# Substitutions in a minibinder against a bacterial Smr domain-containing protein

The target was a bacterial Smr domain-containing protein.

Target sequence: MTHRIPIEGTLDLHAFAPRDVRSVVEEYVTAAHAAGLHEIRLIHGRGKGIQRGIVQQALDRHPLVEQFWDAPDAHLGATVARLAGSQ

Starting minibinder: MVEILEEEEGRIRARLPRNDGGSAVLVGTREADDTVTLLLRVGAELFYMTSPAEDAPEENEDLIREVGVDFDAFAEVIRRAFLDQ

Predicted starting complex, target first:
Amino acid sequence: MTHRIPIEGTLDLHAFAPRDVRSVVEEYVTAAHAAGLHEIRLIHGRGKGIQRGIVQQALDRHPLVEQFWDAPDAHLGATVARLAGSQ
Amino acid sequence: MVEILEEEEGRIRARLPRNDGGSAVLVGTREADDTVTLLLRVGAELFYMTSPAEDAPEENEDLIREVGVDFDAFAEVIRRAFLDQ
């Protein structure tokens, strides 16, 4: 089964196995930057905060992420990241 | 040229040569039910693929060739990570 992940700026991470989320975030950021996006929104859910922590750690370590913060309208269920300037 | 970026039991991250001289990044994991889940980034495109581990080279061959990644390199990584263990 093959699925192209749309590089549209918002990605719902519930579609992926939890084991894959870190890798998906890492590669999505790089693809979004290559597509010319300056900001992305990653939907991970609030839960116990485990997935939020994994997502934000991946963003913190990613060389193309300038800043990230909890999405103000998502009650800790989504993270917004600002990407490095245009290519 | 294939570059292994990370490797552990049942998981691999590798850079694969593209036919145009660039590279792509492959992340693969083998699940307990012997499926392989693959994440492939080619420039600004990202693909999420699943297949039986034994069939992963053949089932993904058309996509790999279509997106311009060296298929022999892809198959080598799949066999190294998931089939020749």

Binding was judged from the interfaces of predicted structures, so structures and outcomes alike were computed, not measured.

## 1. Variant A44E

A44E left predicted affinity about the same. The binder's Ala44, in a loop, rested against target Ala35, and glutamate kept that contact without finding a charged partner. The position apparently had room for a longer, acidic side chain. The starting design remained the parent.

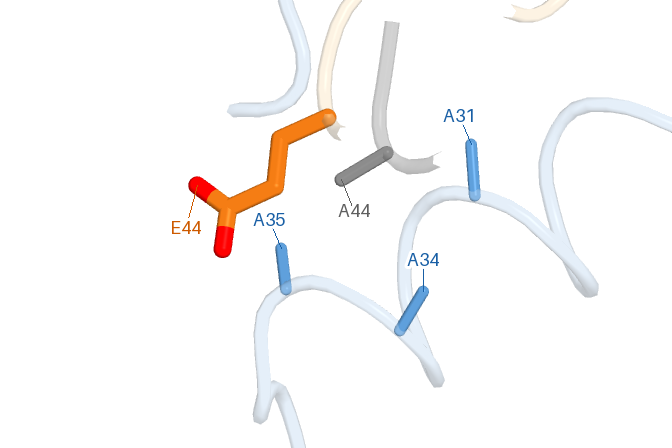
A44E beside target Ala31, Ala34 and Ala35, with the old side chain gray, the new one orange and the target's residues blue. The close-ups each come from a single predicted structure, whose polar contacts are dashed; the text goes by what most predictions agree on, which may be fewer bonds.

## 2. Variant R13I

The predicted effect of R13I was neutral. Arg13, on the binder's second strand, had formed a salt bridge with Glu27 on a target helix, whereas isoleucine made no consistent contact. The bridge seemed dispensable, perhaps because binder Arg41 also paired with Glu27. The substitution was not kept.

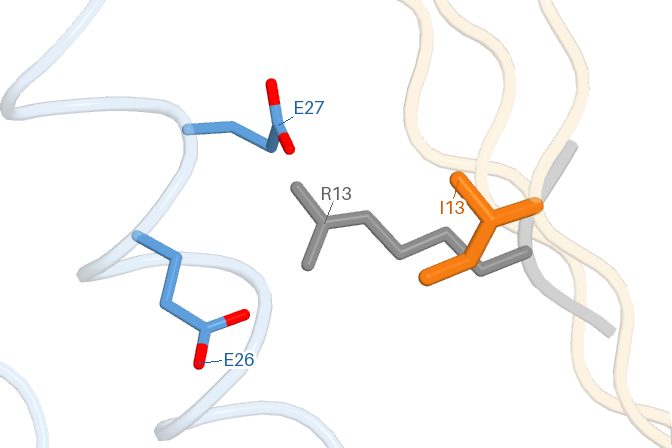
R13I with target Glu26 and Glu27.

## 3. Variant L46K

L46K was strongly disfavored by the calculation and was discarded. Leu46, on the binder's fifth strand, had hydrogen-bonded backbone to backbone with target Ile5 while packing against Ile5, Glu27 and Tyr28. With lysine, the complex could not be modelled reliably. Burying a charge in this largely nonpolar site was probably costly.

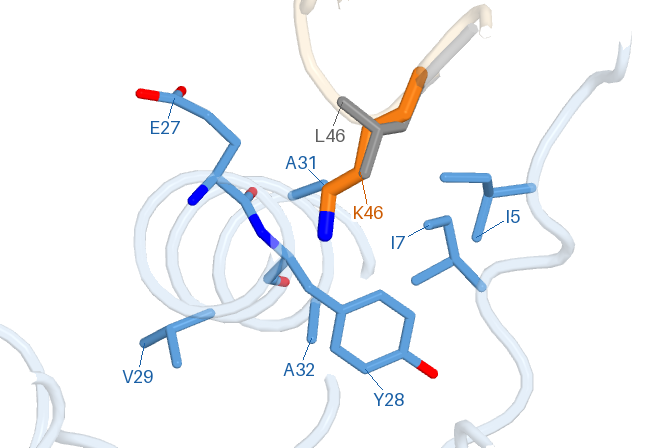
L46K laid onto the parent's pose, with target Ile5, Ile7, Glu27, Tyr28 and Ala31.

## 4. Variant R13P, L46A

With R13P and L46A together, predicted affinity decreased sharply. No dependable binding arrangement emerged, and the parent stood. Alanine at binder position 46 would leave much of leucine's space against target Ile5 and Tyr28 empty. Proline at 13 could not pair with target Glu27 and might also distort its strand, so either substitution could have been responsible.

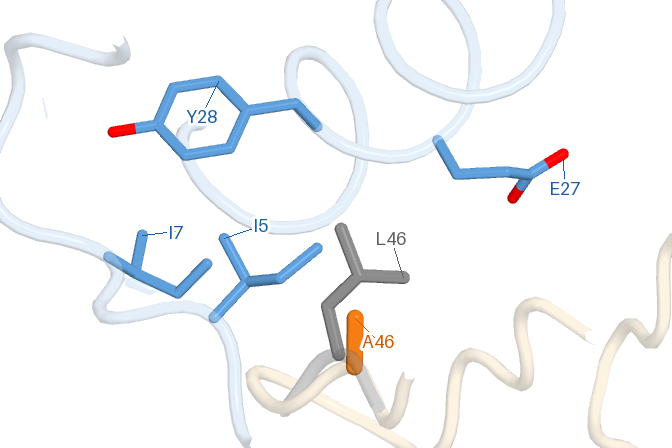
L46A laid onto the parent's pose, with target Ile5, Ile7, Glu27 and Tyr28.

## 5. Variant L46H

L46H made the binder far less likely to bind, by the model, and was dropped. Its placement on the target was uncertain, leaving no new contacts to interpret. Histidine's flat, polar ring was presumably a poor replacement for leucine against target Ile5 and Tyr28.

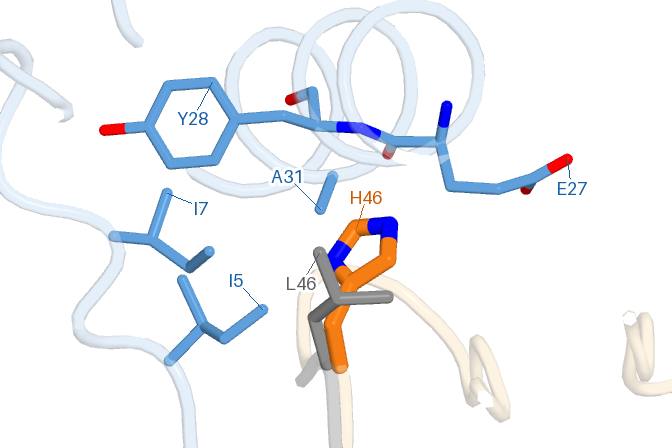
L46H laid onto the parent's pose, with target Ile5, Ile7, Glu27, Tyr28 and Ala31.

## 6. Variant L46I

Predicted affinity was essentially unchanged by L46I. Isoleucine preserved the backbone bond to target Ile5 and the packing on Ile5 and Tyr28, while exchanging Glu27 for Ile7 and Ala31. Nearby, binder Ala44 gained a backbone bond to target Ile7, and binder Tyr48 lost touch with Ile5. A branched hydrocarbon of leucine's size evidently fitted, but the parent kept Leu46.

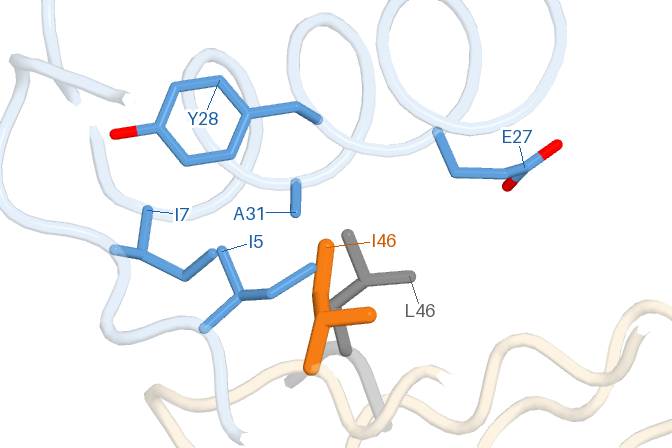
L46I with target Ile5, Ile7, Glu27, Tyr28 and Ala31.

## 7. Variant L46W

L46W was predicted to diminish binding greatly and was set aside. The calculation found no convincing way to dock this variant. Tryptophan is hydrophobic, but its double ring was probably too bulky for the space between target Ile5 and the helix bearing Tyr28. Size and shape seemed to matter alongside polarity.

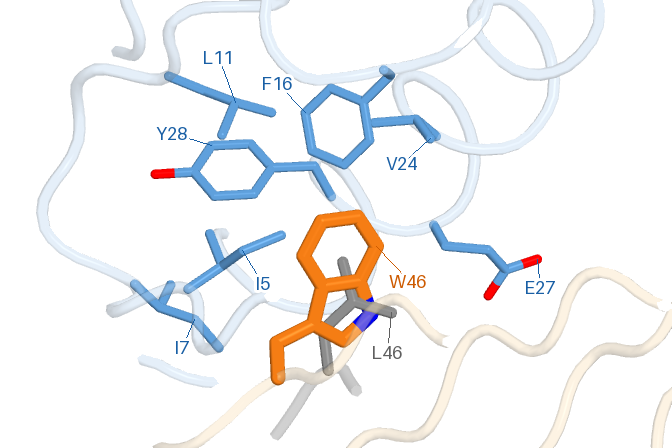
L46W with target Ile5, Ile7, Phe16, Val24, Glu27 and Tyr28.

## 8. Variant T50N

The calculation neither favored nor disfavored T50N. Thr50, on the binder's fifth strand, made a backbone hydrogen bond with target Met1, and asparagine did likewise. Because that bond used main-chain atoms, exchanging one small polar side chain for another plausibly mattered little. The parent was unchanged.

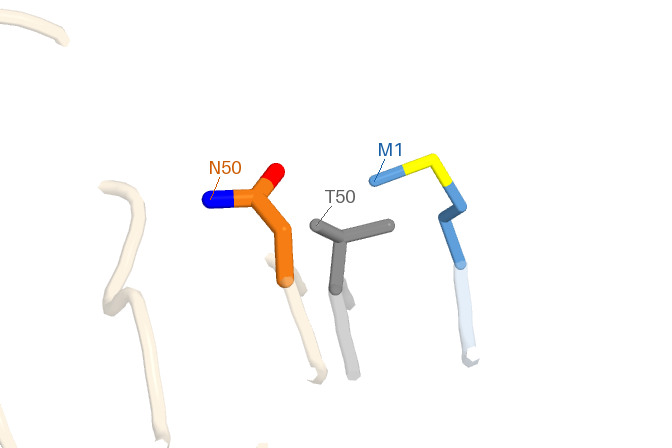
T50N with target Met1.

## 9. Variant A32P, T50I

The combination of A32P and T50I increased predicted affinity. Binder Ile50 retained the backbone bond to target Met1 and also packed against that residue, a natural pairing of nonpolar side chains. Neither alanine nor proline at binder loop position 32 touched the target consistently, although proline may have stiffened the loop. This comparison could not separate the two substitutions, and both passed into the new parent.

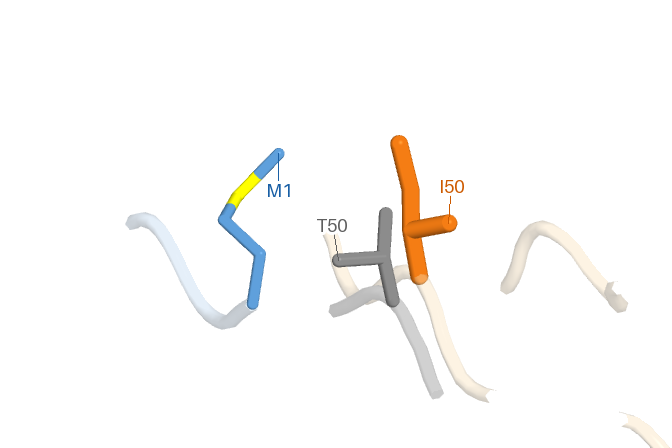
T50I with target Met1.

## 10. Variant R41A, M49V

R41A with M49V had little net effect on predicted binding. Arg41, on the binder's fourth strand, had bridged to target Glu27 and packed on Thr30 and Ala31, and alanine gave up all of this. Binder Val49 touched target Thr2, as methionine had.

Other contacts shifted, perhaps in compensation. Binder Val27 packed on target Glu27, binder Asp33 paired with target Arg19, and binder Ala44 gained a backbone bond to target Ile7 while losing other packing. Neither substitution was carried forward.

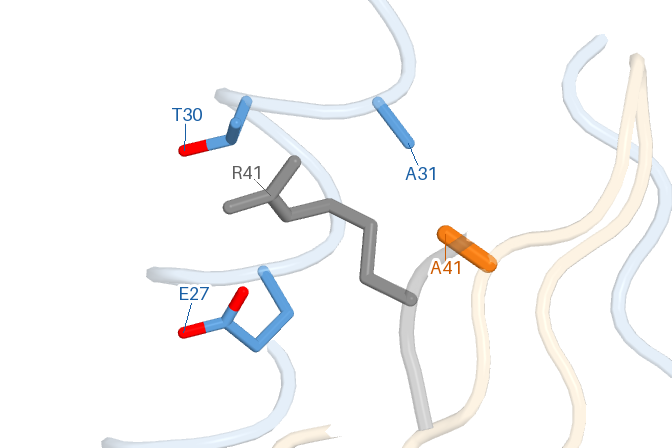
R41A with target Glu27, Thr30 and Ala31.

## 11. Variant R41L

The predicted effect of R41L was negative, so the parent kept its arginine. Leucine still reached target Ala31 but lost Thr30 and the salt bridge to Glu27. New contacts elsewhere, including binder Val27 against target Glu27, were apparently insufficient. The missing bridge may have contributed, but it was an incomplete explanation, since the variant with R41A and M49V had tolerated the same loss.

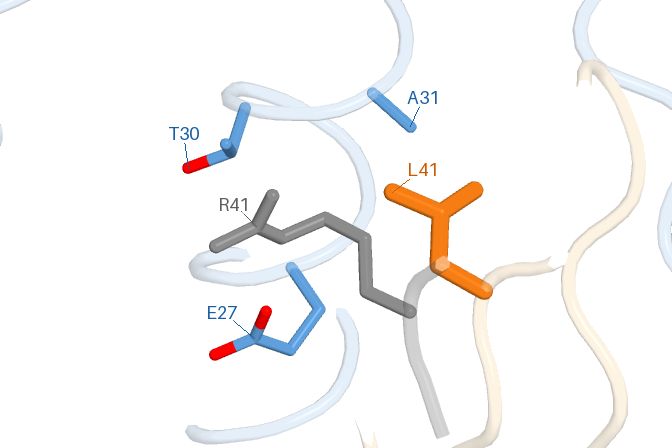
R41L with target Glu27, Thr30 and Ala31.

## 12. Variant L46M, F47N

Together, L46M and F47N were heavily disfavored by the calculation, and neither was kept. No trustworthy complex was obtained. Methionine at binder position 46 was nonpolar but lacked leucine's branching, while asparagine removed the ring that binder Phe47 had laid against target Arg4. Either change might have unsettled the fifth strand's fit, so this was no verdict on methionine alone.

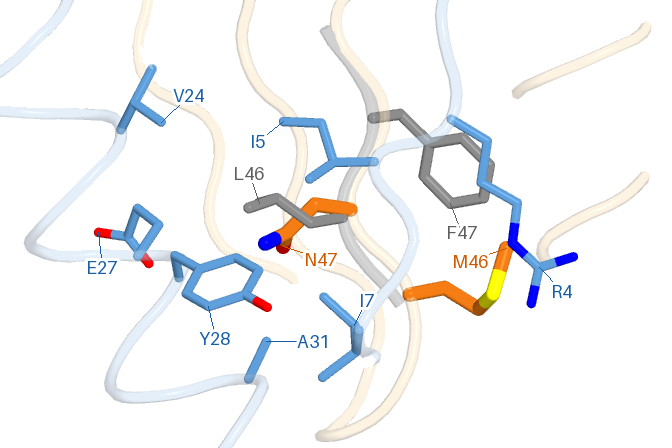
L46M and F47N laid onto the parent's pose, with target Arg4, Ile5, Ile7, Glu27, Tyr28 and Ala31.

## 13. Variant E45D, L46K

Predicted affinity fell steeply with E45D and L46K, and the parent stood. The model could not place this binder with any certainty. Binder Glu45 had formed a salt bridge with target Arg4, which the shorter aspartate might reach less easily. However, L46K alone had been similarly damaging in the starting design, so the lysine probably sufficed and the effect of E45D remained unknown.

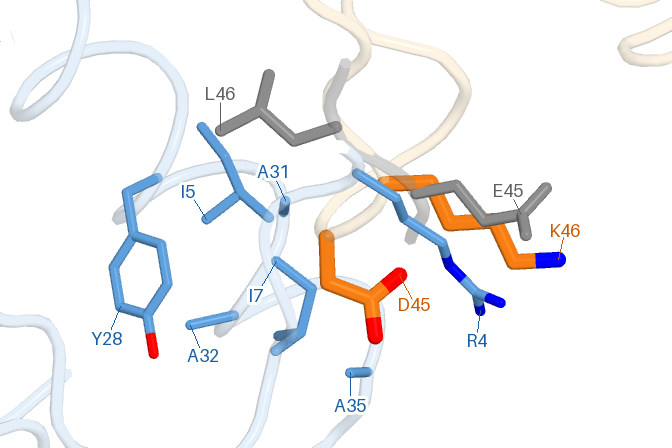
E45D and L46K laid onto the parent's pose, with target Arg4, Ile5, Ile7, Tyr28 and Ala31.

## 14. Variant R41G, M49K

The variant carrying R41G and M49K was much less likely to bind, by the model, and was discarded. Binder Gly41 lost arginine's contacts with target Glu27, Thr30 and Ala31. Binder Lys49 touched target Met1 instead of Thr2, and neighboring Ile50 lost its backbone bond to Met1.

A few contacts formed elsewhere, including binder Asp33 with target Arg19. Glycine may have loosened the fourth strand, or lysine may have disturbed the fifth strand's pairing with the target, but their effects could not be separated.

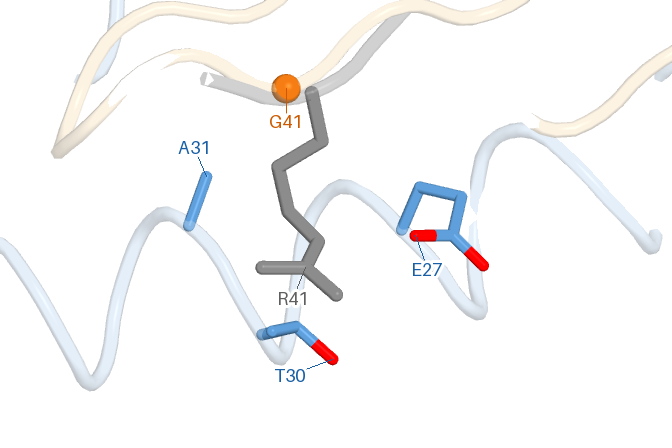
R41G with target Glu27, Thr30 and Ala31.

## 15. Variant L63F

L63F was predicted to boost binding. Leu63, in the binder's first helix, had only grazed target Thr2, whereas the larger phenylalanine packed against it, probably filling a gap. Binder Thr29 and Thr37 also gained hydrogen bonds to target Asp20, and binder Val27 met target Glu27, although binder Glu31 lost its packing and salt bridge with target Arg19. The benefit may therefore have been partly indirect. This variant became the parent.

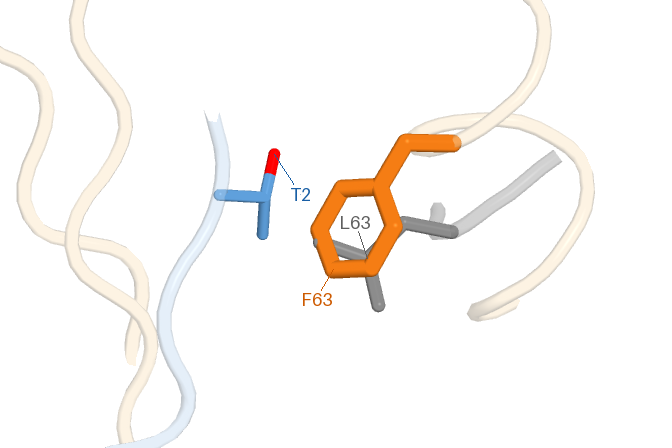
L63F with target Thr2.

## 16. Variant I50T

Restoring threonine through I50T decreased predicted affinity. Both residues made the backbone bond to target Met1, and neither showed steady packing on it here, so local contacts did not explain the difference. Farther away, binder Thr29 lost its hydrogen bond to target Asp20, while binder Glu31 regained target Arg19. Because Pro32 stayed in place, this reversal showed that Ile50 itself helped in the calculation, and it was retained.

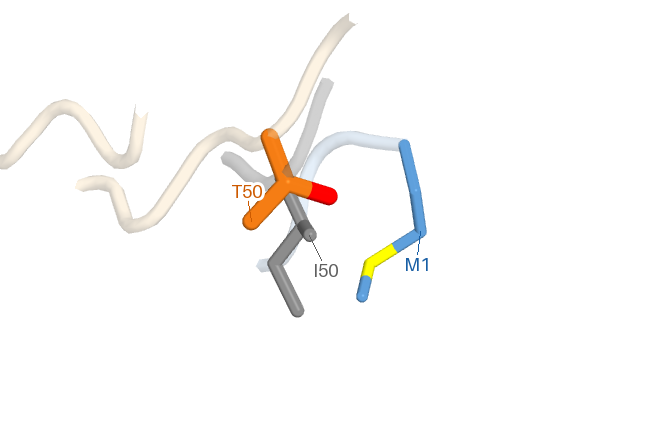
I50T with target Met1.

## 17. Variant E31Q

E31Q was favored by the calculation. Glu31, on the binder's third strand, had held a negative charge close to target Asp20. Glutamine is similar in size but neutral and able to donate hydrogen bonds, and it bonded to Asp20 while packing on target Arg19. Binder Thr29 also gained packing on Arg19, though binder Thr37 lost its packing on Asp20. Replacing repulsion with a hydrogen bond was the likely benefit, and Gln31 joined the parent.

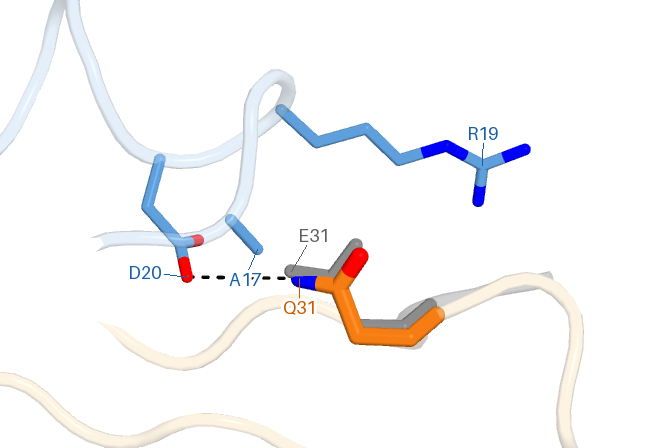
E31Q with target Ala17, Arg19 and Asp20.

## 18. Variant R41M, F63Y

R41M combined with F63Y had a negative predicted effect. Binder Met41 preserved the packing on target Thr30 and Ala31 but could not form the salt bridge to Glu27. Binder Tyr63 still packed on target Thr2, now with an added hydroxyl, and binder Thr29 lost its packing on target Arg19. The loss could not be assigned to either substitution, and neither was kept.

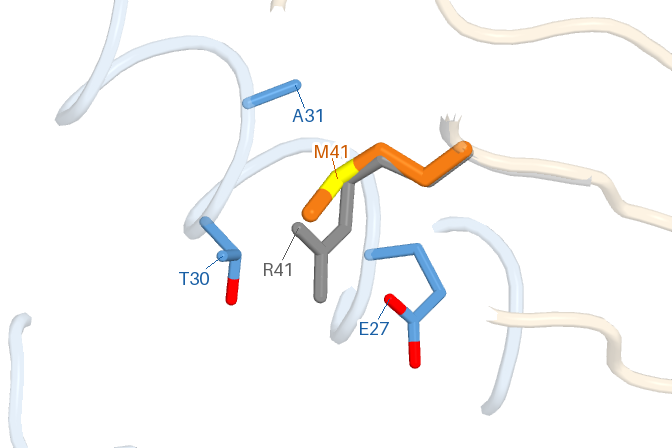
R41M with target Glu27, Thr30 and Ala31.

## The final design

The best design was variant 17, which carried E31Q, A32P, T50I and L63F. It was predicted to bind far better than the starting design, and its interface was modelled with confidence.

Final sequence: MVEILEEEEGRIRARLPRNDGGSAVLVGTRQPDDTVTLLLRVGAELFYMISPAEDAPEENEDFIREVGVDFDAFAEVIRRAFLDQ

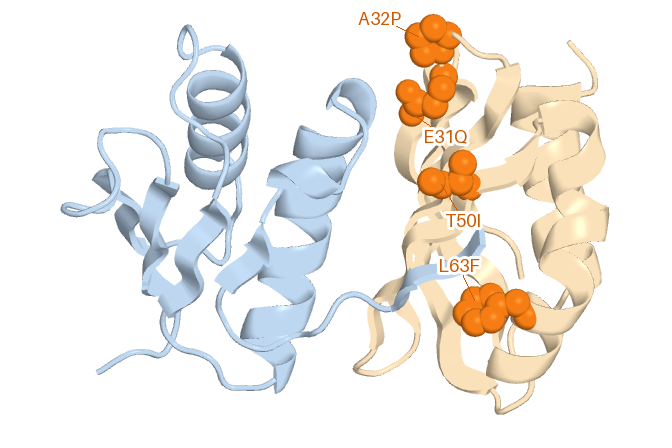
The final complex, with the target pale blue, the binder pale orange and the side chains that differ from the start as orange spheres.

## What the predictions favored for this target

The predictions favored a binder strand paired with the target's N-terminal segment, through backbone bonds from binder Leu46, Tyr48 and Ile50 to target Ile5, His3 and Met1. Position 46 needed a medium-sized, branched nonpolar side chain, either leucine or isoleucine. Lysine, histidine and tryptophan there were strongly disfavored, as were paired substitutions that included alanine or methionine. Isoleucine was preferred to threonine at binder position 50, and phenylalanine to leucine at 63, opposite target Thr2.

Around target Arg19 and Asp20, the predictions favored neutral hydrogen-bonding side chains. Binder Gln31, Thr29, Thr37 and Tyr48 all bonded to Asp20 in the final model, and an acid at position 31 was best avoided. Binder Pro32 packed on Arg19, although its own contribution was never isolated.

Farther along that target helix, binder Leu39 covered Ser23, Val24 and Glu27, while binder Arg11 paired with Glu26, and Arg13 and Arg41 with Glu27. Binder positions 13 and 44 each tolerated a very different side chain. Arginine was the safest choice at 41, since every variant replacing it lost predicted affinity except the one combining R41A with M49V.